Biochemist: The target is a Sel1 repeat family protein from *Sulfuriferula nivalis*, possibly one domain of it, and the binder is a nanobody. Each chain is numbered sequentially as shown.

Target sequence: MGWTLTLYQQSATQGYAPAQFQLGIMYDFGKGVQQDYVKAMNWYQKAADQGIAGAQNNLGFIYAKGKGVPQDYIQAMKWYMLAVNNGFTPAMQNMQNIKQLGVAVENGI

Starting nanobody: QVQLQESGGGLVQAGGSLRLSCAASGGTFSIDVMAWFRQAPGKAREFAAGIEWNGGSTDYEDSVKGRFTISRDNAKNTMYLQMNSLKPEDTAVYYCAAHDYNRPGDRFSEGYFDYWGKGTQVTVSS

This is the structural model for those sequences.
């Protein structure tokens, strides 16, 4: 266990949202820990509840791709919209990607 | 989903050049990032070069800076890697990788990428 994980764990456990977000990233990408989307989602949820737009976006991604949870575009859109509203404007493109999948499916009928 | 096909690998003398291509298909309008990874014999697969698809920002592993140039052609949904001043140490299987949603994190780590090509062999002889 590295110094980076220990420092983030201590701060995140005390409720510091940026540290919660960084722990989410560490489990999401397997940085200094074994990758684990469930743990990533749990830490992202704590940070997202405190308004961290990057965490809100990354929850949207987890639902959009079905990483460790069933794929759910409705939940993904809700989280992406919240991320946009909290200042992470790149989530607008993620929402457009989902909308274009819906159009492609409809056109394929 | 996104499908990736590499081309342009081969055998080249040290000091020579190669250009790799990676053509993306199957939902390519959603691509956020593409990258080249490489795996030398007996070693872990490592990031070599990456490009943000819409903004064009690039990043390189230190050992290839100044020798490799990543680029893209959005109209063809194709990424390129121009490899100049090749060294025997550049011998590896080169993999194209892509990801289709923007998210903060370590964008050029292996864990960021959901889509991978089969790889193309680059062999640099001394």
């Amino acid at each position: 266990m590295g110094w980076t994980l220990t420092l983030y764990q201590q701060s995140a456990t005390q409720g510091y949202a940026p540290a919660q977000f960084q722990l989410g990233i560490m489990y999401d990408f397997g940085k200094g820990v074994q990758q684990d989307y469930v743990k990533a989602m749990n830490w992202y949820q704590k940070a997202a509840d405190q308004g961290i737009a990057g965490a809100q976006n990354n929850l949207g991604f987890i639902y959009a791709k079905g990483k460790g949870v069933p794929q759910d575009y409705i939940q993904a859109m809700k989280w992406y919209m919240l991320a946009v509203n909290n200042g992470f404007t790149p989530a607008m493109q993620n929402m457009q990607n989902i909308k274009q999948l819906g159009v492609a499916v409809e056109n394929g009928i | 989903q996104v499908q990736l096909q590499e081309s342009g690998g081969g055998l080249v003398q040290a000091g020579g050049s190669l250009r790799l291509s990676c053509a993306a298909s199957g939902g390519t309008f959603s691509i956020d990032v593409m990258a080249w990874f490489r795996q030398a014999p007996g070693k872990a697969r490592e990031f070599a070069a990456g490009i943000e698809w819409n903004g064009g920002s690039t990043d390189y592993e230190d050992s290839v800076k100044g020798r490799f140039t990543i680029s893209r052609d959005n109209a063809k949904n194709t990424m390129y890697l121009q490899m100049n001043s090749l060294k025997p140490e550049d011998t590896a299987v080169y993999y194209c990788a892509a990801h289709d949603y923007n998210r903060p994190g370590d964008r050029f780590s292996e864990g960021y990428f959901d889509y991978w090509g089969k790889g193309t062999q680059v062999t640099v002889s001394s």

Structural biologist: Everything we say about shape or binding comes from computer-predicted complexes judged at their interface; none of it is measured.

Biochemist: Begin with glycine 105 to leucine, in CDR3. The glycine barely reaches the target's Ile25 and Phe29. Is the binder with this edit predicted to be weaker or stronger?

Structural biologist: Weaker, by prediction, so the starting design remains the current lead. The model gives no reliable placement for Leu105, so there are no new contacts to read. Possibly the loop has little room for a bulky side chain where glycine has none.

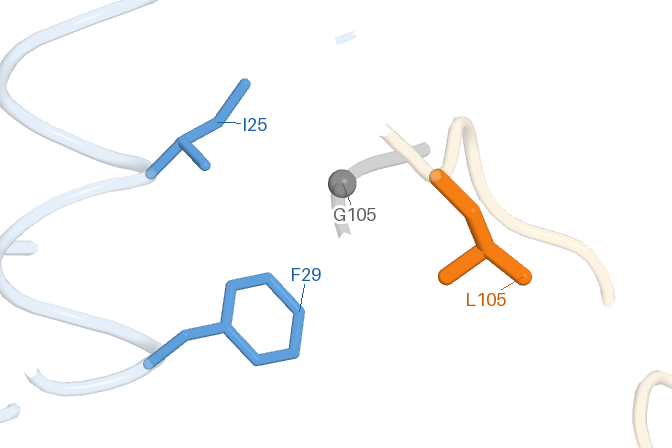
Glycine 105 to leucine, with the old side chain in gray, the new one in orange and the target's Ile25 and Phe29 in blue. In every panel, a dashed line is a polar contact in that particular model; the text counts only contacts that most of the models share.

Biochemist: Next, proline 104 to valine, also in CDR3. The proline packs against the target's Phe21, Gly54, Asn58 and Phe88, and its backbone hydrogen-bonds to Asn58. Could the edit cost the binder some of its predicted grip?

Structural biologist: No, the predicted grip tightens, and this variant becomes the current lead. Val104 keeps Phe21, Phe88 and the backbone bond, but no longer packs on Gly54 or Asn58. Nearby, the binder's Asp106 now also packs on the target's Phe29. Valine's greasy side chain suits the two phenylalanines, though proline is greasy too, so the contacts only partly explain the gain.

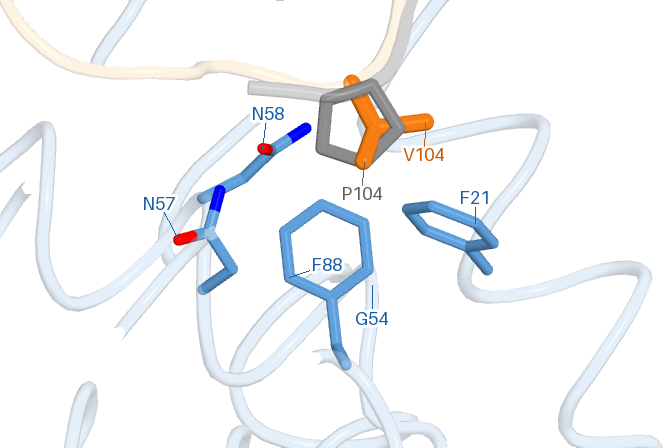
Proline 104 to valine, with the target's Phe21, Gly54, Asn57, Asn58 and Phe88.

Biochemist: Asparagine 102 to tyrosine, in CDR3. The asparagine's backbone hydrogen-bonds to the target's Asn57 and Asn94, and its side chain packs on Pro90. Would this variant be a stronger or a weaker candidate?

Structural biologist: Neither; it is predicted to be about equivalent, and the lead doesn't change. Tyr102 keeps all of those contacts and adds packing on the target's Phe88, as a large aromatic ring might. Elsewhere, the binder's Ser30 loses its backbone hydrogen bond to the target's Asn97, which may offset the gain.

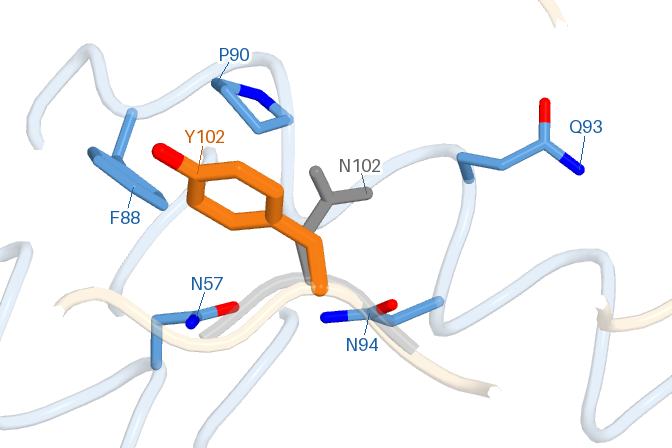
Asparagine 102 to tyrosine, with the target's Asn57, Phe88, Pro90, Gln93 and Asn94.

Biochemist: Now the same asparagine 102 to tyrosine, combined with glycine 111 to glutamate. Gly111, further along CDR3, has no steady contact with the target. What verdict would you give the pair?

Structural biologist: Favourable; predicted binding goes up, and both edits are carried forward. Tyr102 again reaches Phe88 and Pro90, while Glu111 packs on the target's Phe29. The binder's Asp100 also gains packing on Lys65, and Ser30 again loses its backbone bond to Asn97. Since the tyrosine alone was flat, the glutamate seems to make the difference, at least alongside Tyr102. It offers a side chain where glycine had none.

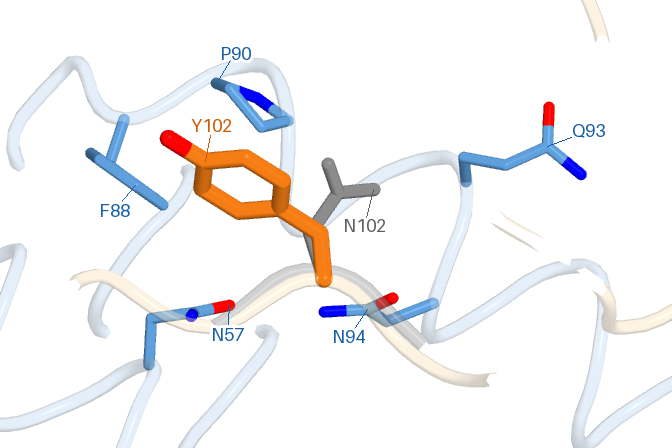
Asparagine 102 to tyrosine in the paired variant, with the target's Asn57, Phe88, Pro90, Gln93 and Asn94.

Biochemist: Aspartate 114 to isoleucine, near the end of CDR3. The aspartate forms salt bridges with the target's Lys65 and Lys67. Does the edit make this binder stickier in the predictions?

Structural biologist: No, far less sticky, so the current lead stands. The new side chain has no dependable modelled position. The likely reason is charge: isoleucine cannot form a salt bridge with either lysine.

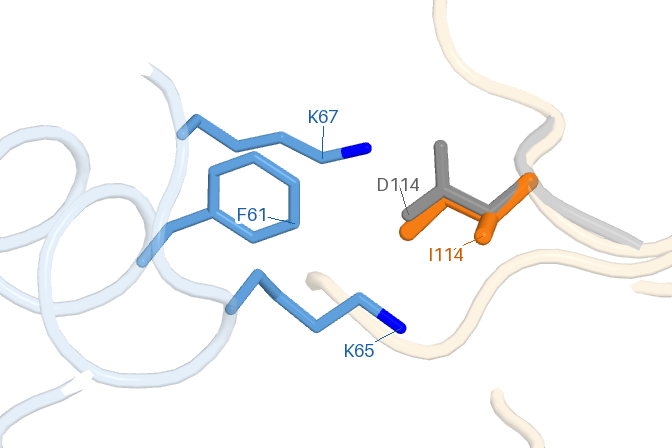
Aspartate 114 to isoleucine, laid onto the earlier design's pose, with the target's Phe61, Lys65 and Lys67.

Biochemist: Phenylalanine 113 to leucine, right beside it. Phe113 makes no steady contact with the target. Weaker or stronger?

Structural biologist: Weaker, on the prediction, and the lead is kept. Leu113 doesn't touch the target either. Ser30 regains its backbone bond to the target's Asn97, while the binder's Phe29 stops packing on that same Asn97. Those shifts don't clearly explain the drop. Perhaps the aromatic ring supports the loop from within.

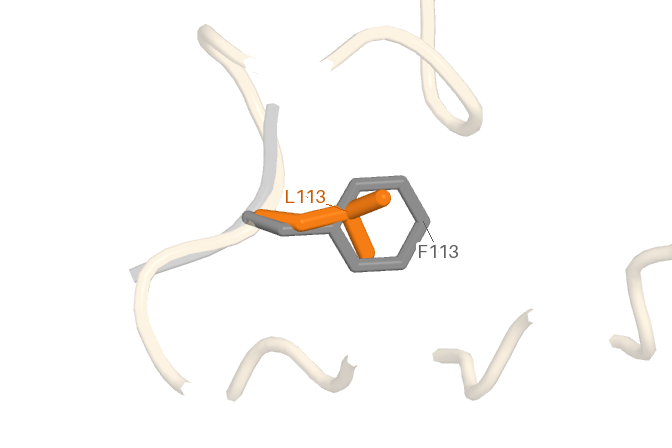
Phenylalanine 113 to leucine, with no target residue close enough to be drawn.

Biochemist: A triple: valine 33 to alanine in CDR1, with glutamate 52 to aspartate and glycine 55 to threonine in CDR2. None of the old residues steadily touches the target. Could this cost the binder some of its predicted grip?

Structural biologist: No, the predicted grip tightens, and all three edits join the current lead. The new residues make no steady contacts themselves. Around them, the binder's Ser30 gains a hydrogen bond to Gln100, Asp100 a backbone bond to Asn97, and Tyr101 packing on Ala64. The binder's Phe29, in turn, lets go of Asn97, Gln100 and Leu101. Any benefit looks indirect, and nothing here separates the three edits.

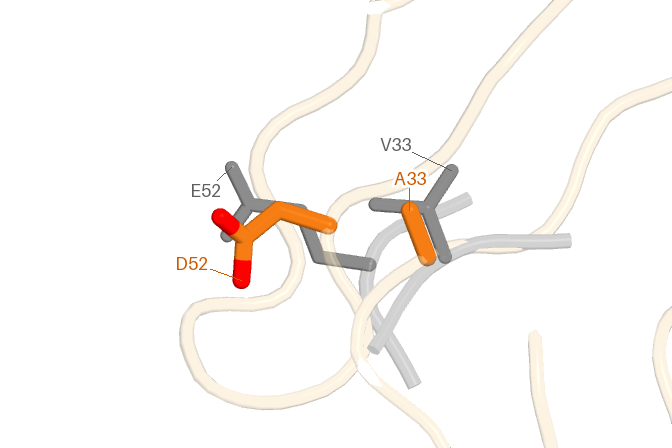
Valine 33 to alanine and glutamate 52 to aspartate, with no target residue close enough to be drawn.

Biochemist: Histidine 99 to serine, at the start of CDR3. The histidine packs on the target's Phe61. Is this variant a stronger or a weaker candidate?

Structural biologist: Stronger, it seems from the prediction, and it becomes the current lead. Ser99 has no steady contact of its own, but the binder's Tyr101 now packs on Phe61. A plausible reading is that the smaller serine leaves that surface to the tyrosine.

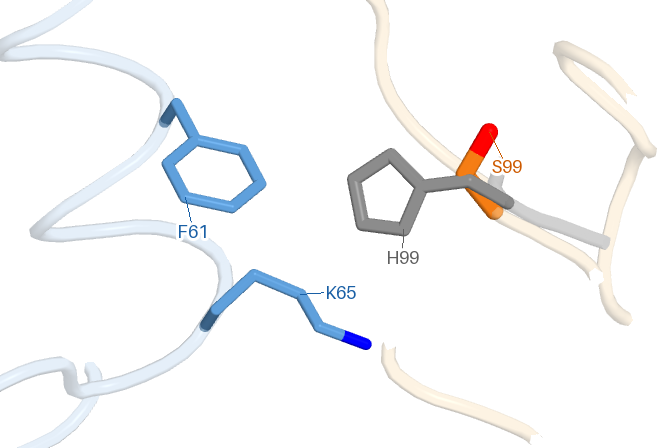
Histidine 99 to serine, with the target's Phe61 and Lys65.

Biochemist: Another triple in CDR3: tyrosine 102 to lysine, valine 104 back to proline, and tyrosine 112 to arginine. Tyr102 packs on the target's Phe88 and Pro90 and has backbone bonds to Asn57 and Asn94. Val104 packs on Phe21 and Phe88 with a backbone bond to Asn58, and Tyr112 packs on Phe29. Your verdict?

Structural biologist: Unfavourable; predicted binding falls a long way, and the lead is unchanged. Lys102 keeps its backbone bonds and Pro90, picks up Asn94, but loses Phe88. Pro104 regains Gly54 and Asn58, while Arg112 hardly reaches Phe29. Ser30 loses its packing on Asn97 and its bond to Gln100, and Arg103 its packing on Asp28. Swapping two aromatic residues for charged ones probably hurts, but the edits can't be ranked.

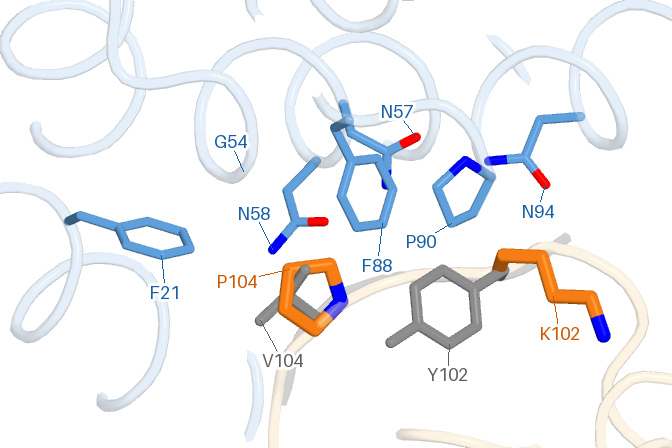
Valine 104 to proline and tyrosine 102 to lysine, with the target's Phe21, Gly54, Asn57, Asn58, Phe88, Pro90 and Asn94.

Biochemist: Threonine 28 to isoleucine, in CDR1. The threonine packs on the target's Ala104 and Ile109. Does the edit make the binder stickier?

Structural biologist: No, it is predicted to be about equally sticky, so the lead stays put. Ile28 gives up both contacts and only brushes Gln100, while the binder's Arg103 gains packing on Asn58. The threonine's contacts seem to matter little.

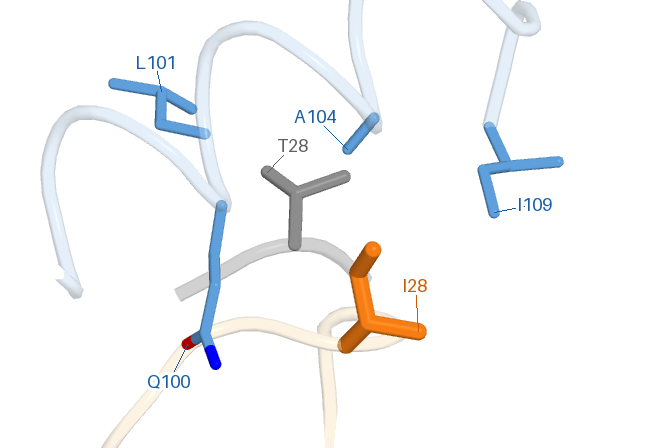
Threonine 28 to isoleucine, with the target's Gln100, Leu101, Ala104 and Ile109.

Biochemist: Tyrosine 101 to arginine, in CDR3. That tyrosine packs on the target's Phe61, Ala64, Lys65, Asn94, Asn97 and Ile98. Weaker or stronger?

Structural biologist: Weaker, the model suggests, and the lead holds. Arg101 keeps Phe61, Ala64 and Lys65 but loses the rest. Ser30 gains a hydrogen bond to Asn97, and Asp114 loses its packing on Lys65. Arginine also puts a positive charge close to the positive Lys65, which probably counts against it.

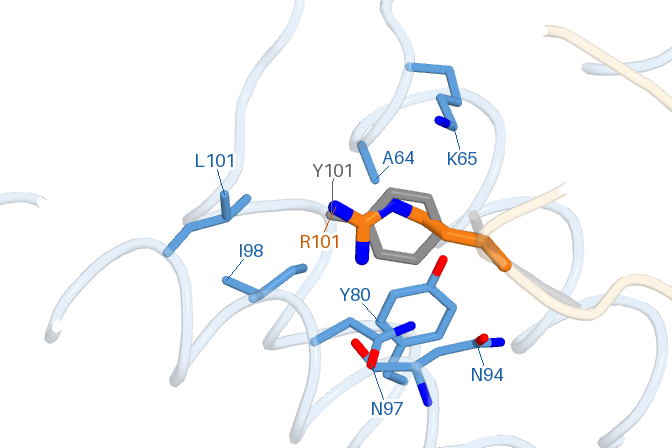
Tyrosine 101 to arginine, with the target's Ala64, Lys65, Tyr80, Asn94, Asn97, Ile98 and Leu101.

Biochemist: Serine 30 to tyrosine, in CDR1. The serine packs on the target's Asn97 and hydrogen-bonds to Gln100. Could the edit cost some predicted grip?

Structural biologist: No, the predicted grip stays much as before, and so does the lead. Tyr30 still packs on Asn97 and adds Gln93, but the bond to Gln100 is gone. The larger side chain appears to trade one contact for another.

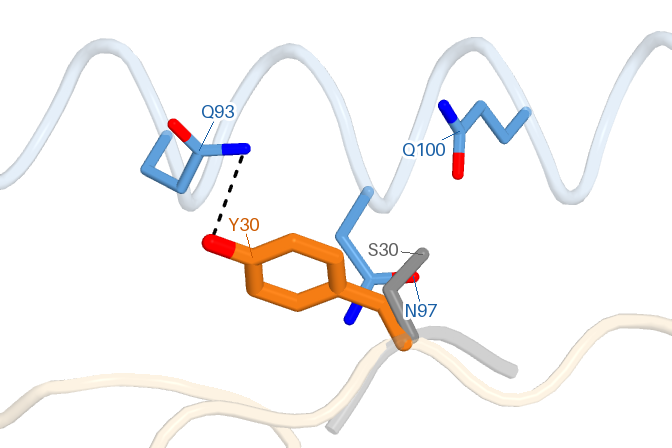
Serine 30 to tyrosine, with the target's Gln93, Asn97 and Gln100.

Biochemist: Tyrosine 101 to glutamine together with arginine 103 to histidine. Tyr101 has the broad packing you just described. Arg103 packs on the target's Asp28, Phe29 and Phe61 and forms a salt bridge with Asp28. Stronger or weaker candidate?

Structural biologist: Weaker, it seems from the prediction; the lead is retained. Gln101 keeps Phe61, Lys65 and Asn94, and its side chain hydrogen-bonds to Tyr80, which it also packs on, and to the backbone of Asn94. It loses Ala64, Asn97 and Ile98. His103 keeps the two phenylalanines but not Asp28. Ser30 swaps its packing on Asn97 for a backbone bond there. The new polar bonds evidently don't compensate for the combined losses, whichever edit matters more.

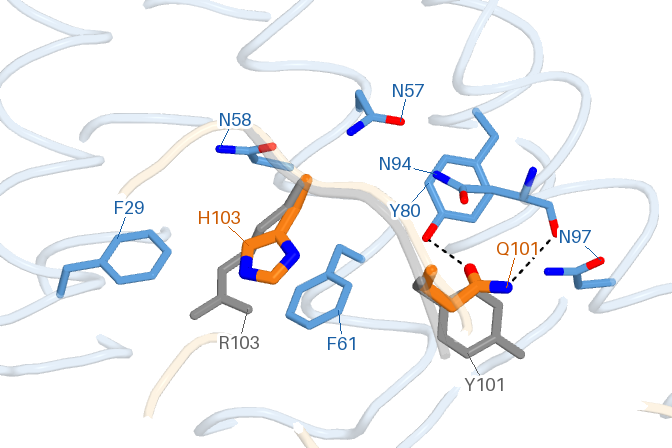
Tyrosine 101 to glutamine and arginine 103 to histidine, with the target's Phe29, Asn57, Asn58, Phe61, Tyr80, Asn94 and Asn97.

Biochemist: Tyrosine 101 to asparagine, alone this time, replacing the same broad packing. What verdict?

Structural biologist: Unfavourable; predicted binding goes down, and the lead stays. Asn101 holds Phe61, Lys65 and Asn94 and gains a hydrogen bond to Tyr80, but loses Ala64, Asn97 and Ile98. Ser30 also stops packing on Asn97. A small polar side chain probably can't cover what the aromatic ring covers.

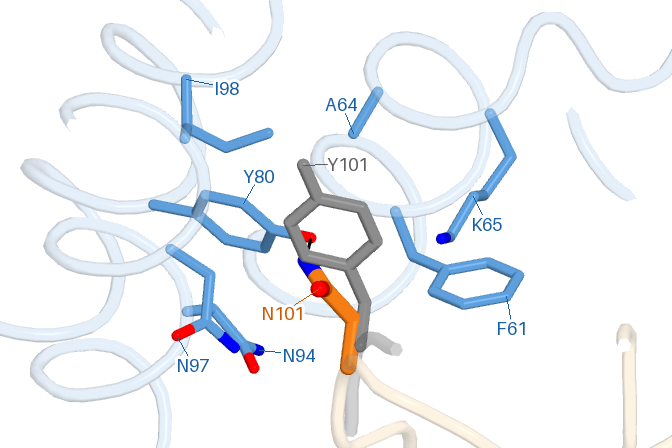
Tyrosine 101 to asparagine, with the target's Phe61, Ala64, Lys65, Tyr80, Asn94, Asn97 and Ile98.

Biochemist: Three together: tyrosine 102 to asparagine, valine 104 to phenylalanine and tyrosine 112 to phenylalanine. The old residues pack on Phe88 and Pro90, on Phe21 and Phe88, and on Phe29 respectively, and the first two also have backbone bonds. Stickier?

Structural biologist: No, much less sticky by prediction; the lead survives. Asn102 keeps its backbone bonds but loses its packing. Phe104 keeps the valine's contacts and adds Gly54, Phe112 still packs on Phe29, and Arg103 gains Asn58. The lost packing at 102 may contribute, but the contacts don't account for so large a fall.

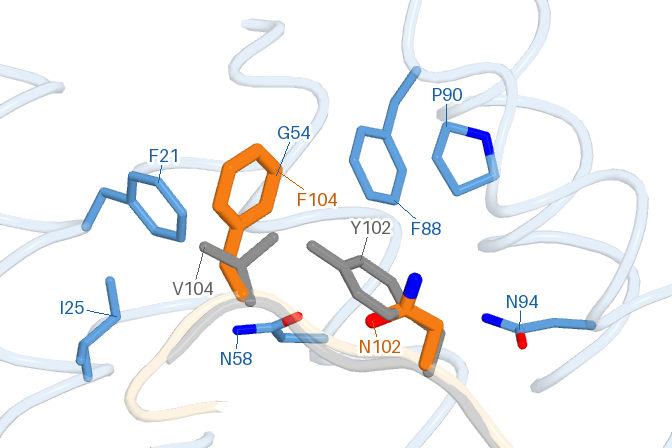
Valine 104 to phenylalanine and tyrosine 102 to asparagine, with the target's Phe21, Ile25, Gly54, Asn58, Phe88, Pro90 and Asn94.

Biochemist: Tyrosine 101 to isoleucine, arginine 103 to leucine and tyrosine 115 to alanine. Beyond the contacts of 101 and 103 already given, Tyr115 hydrogen-bonds to the target's Lys65. Weaker or stronger?

Structural biologist: Weaker, and by a wide margin in the prediction, so the lead is untouched. None of the new side chains has a trustworthy modelled position. Together the edits remove an aromatic ring, the charge that pairs with Asp28 and the polar group that bonds to Lys65; their shares can't be separated.

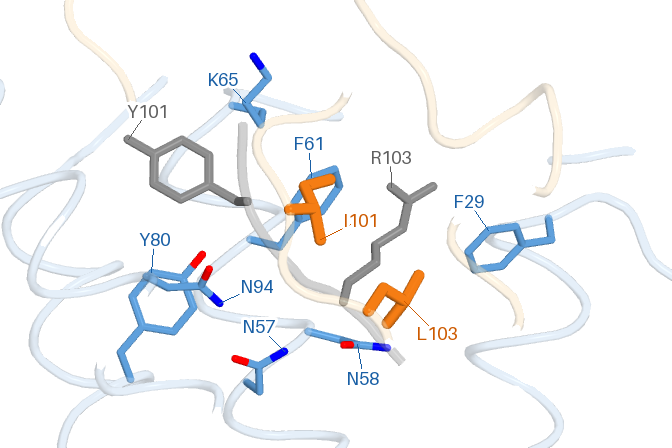
Tyrosine 101 to isoleucine and arginine 103 to leucine, laid onto the earlier design's pose, with the target's Phe29, Asn57, Asn58, Phe61, Lys65, Tyr80 and Asn94.

Biochemist: Aspartate 106 to asparagine with tyrosine 112 to arginine. Asp106 packs on the target's Phe29 and forms a salt bridge with Lys31; Tyr112 packs on Phe29. Could this cost predicted grip?

Structural biologist: Yes, the predicted grip loosens badly, and the lead remains. Asn106 still packs on Phe29 and Lys31, but without the salt bridge, and Arg112 scarcely meets Phe29. New packing of Arg103 on Asn58 and a backbone bond from Gly105 to Lys31 don't rescue it. Losing a negative charge beside a lysine, and an aromatic ring beside Phe29, are both plausible causes.

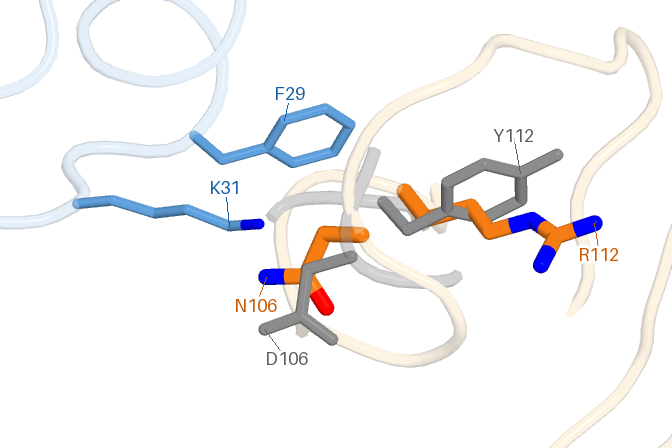
Aspartate 106 to asparagine and tyrosine 112 to arginine, with the target's Phe29 and Lys31.

Biochemist: Tyrosine 102 to phenylalanine, which removes only the hydroxyl. The tyrosine packs on Phe88 and Pro90, with backbone bonds to Asn57 and Asn94. Stronger or weaker candidate?

Structural biologist: Neither; the prediction puts it level, and the lead stays as it is. Phe102 retains every one of those contacts, so the hydroxyl seems dispensable.

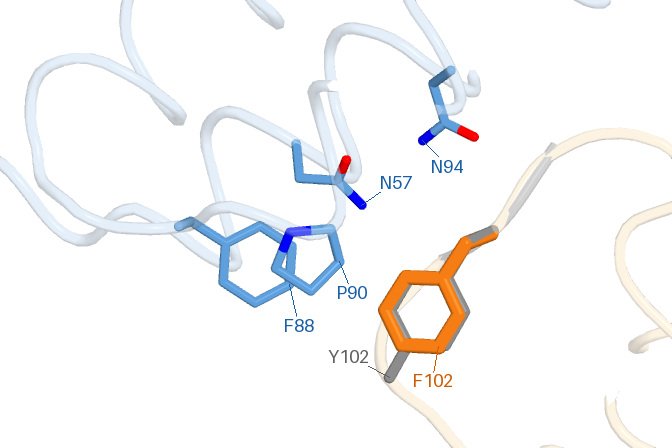
Tyrosine 102 to phenylalanine, with the target's Asn57, Phe88, Pro90 and Asn94.

Biochemist: Aspartate 106 to serine with tyrosine 112 to aspartate. The old residues share Phe29, and Asp106 holds Lys31 by its salt bridge. Your verdict?

Structural biologist: Unfavourable; predicted binding drops steeply, and the lead is not replaced. Ser106 still packs on Phe29 but has no charge for Lys31, and Asp112 barely meets Phe29. Gly105 again offers a backbone bond to Lys31. As before, the loss can't be divided between the positions.

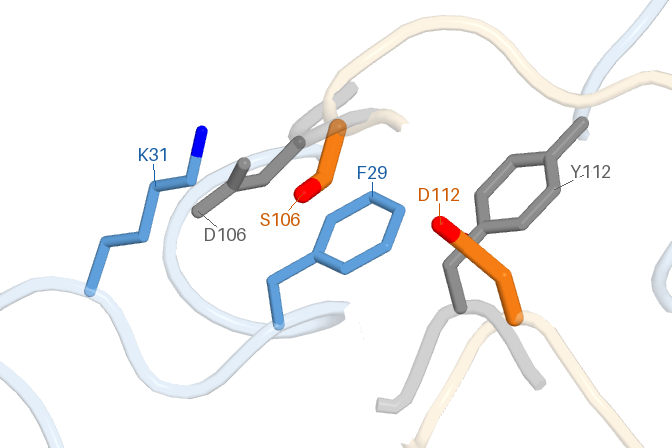
Aspartate 106 to serine and tyrosine 112 to aspartate, with the target's Phe29 and Lys31.

Biochemist: So which design finishes best?

Structural biologist: The one that has led since histidine 99 became serine. It also carries Val104, Tyr102, Glu111, Ala33, Asp52 and Thr55, and is predicted to be far better than the start.

Final nanobody: QVQLQESGGGLVQAGGSLRLSCAASGGTFSIDAMAWFRQAPGKAREFAAGIDWNTGSTDYEDSVKGRFTISRDNAKNTMYLQMNSLKPEDTAVYYCAASDYYRVGDRFSEEYFDYWGKGTQVTVSS

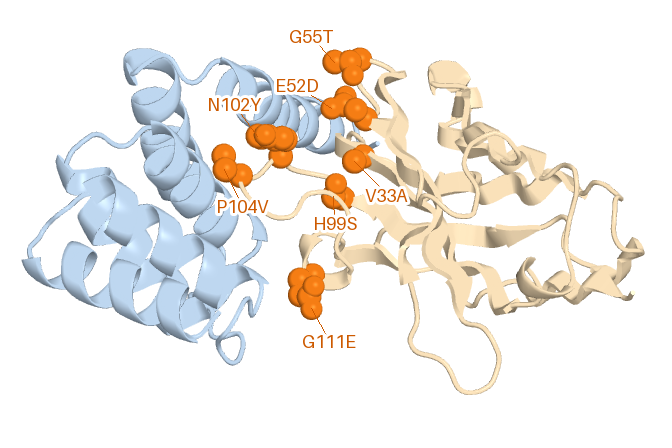
The whole final complex, with the target in pale blue, the binder in pale orange and the side chains that differ from the start as orange spheres.

Biochemist: What does this target want from a binder?

Structural biologist: The predictions favor a CDR3 that combines aromatic packing with well-placed charge. At 101 they favor tyrosine, spread over Phe61, Ala64, Lys65, Asn94, Asn97 and Ile98; arginine and asparagine each weaken it alone. At 114 they favor aspartate facing Lys65 and Lys67, and losing that charge is costly.

Biochemist: And the less certain positions?

Structural biologist: An aromatic residue at 112 against Phe29, aspartate at 106 for Lys31, arginine at 103 for Asp28 and tyrosine at 115 for Lys65 all look worth keeping, but they were changed only in combinations. Valine at 104 is favored over proline between Phe21 and Phe88; phenylalanine there appeared only in a poor triple. Position 102 accepts tyrosine or phenylalanine equally, and its original asparagine was level with tyrosine when compared directly. Glutamate at 111 helps alongside Tyr102, and a small serine at 99 is favored over histidine.

Biochemist: What should a designer avoid?

Structural biologist: The predictions disfavor leucine at 105 and at 113, even though Phe113 never steadily touches the target. They also warn against placing positive charge near Lys65, or trading Tyr101's broad packing for a few polar bonds. Positions 28 and 30 in CDR1 look more forgiving, since the one replacement tried at each changed little.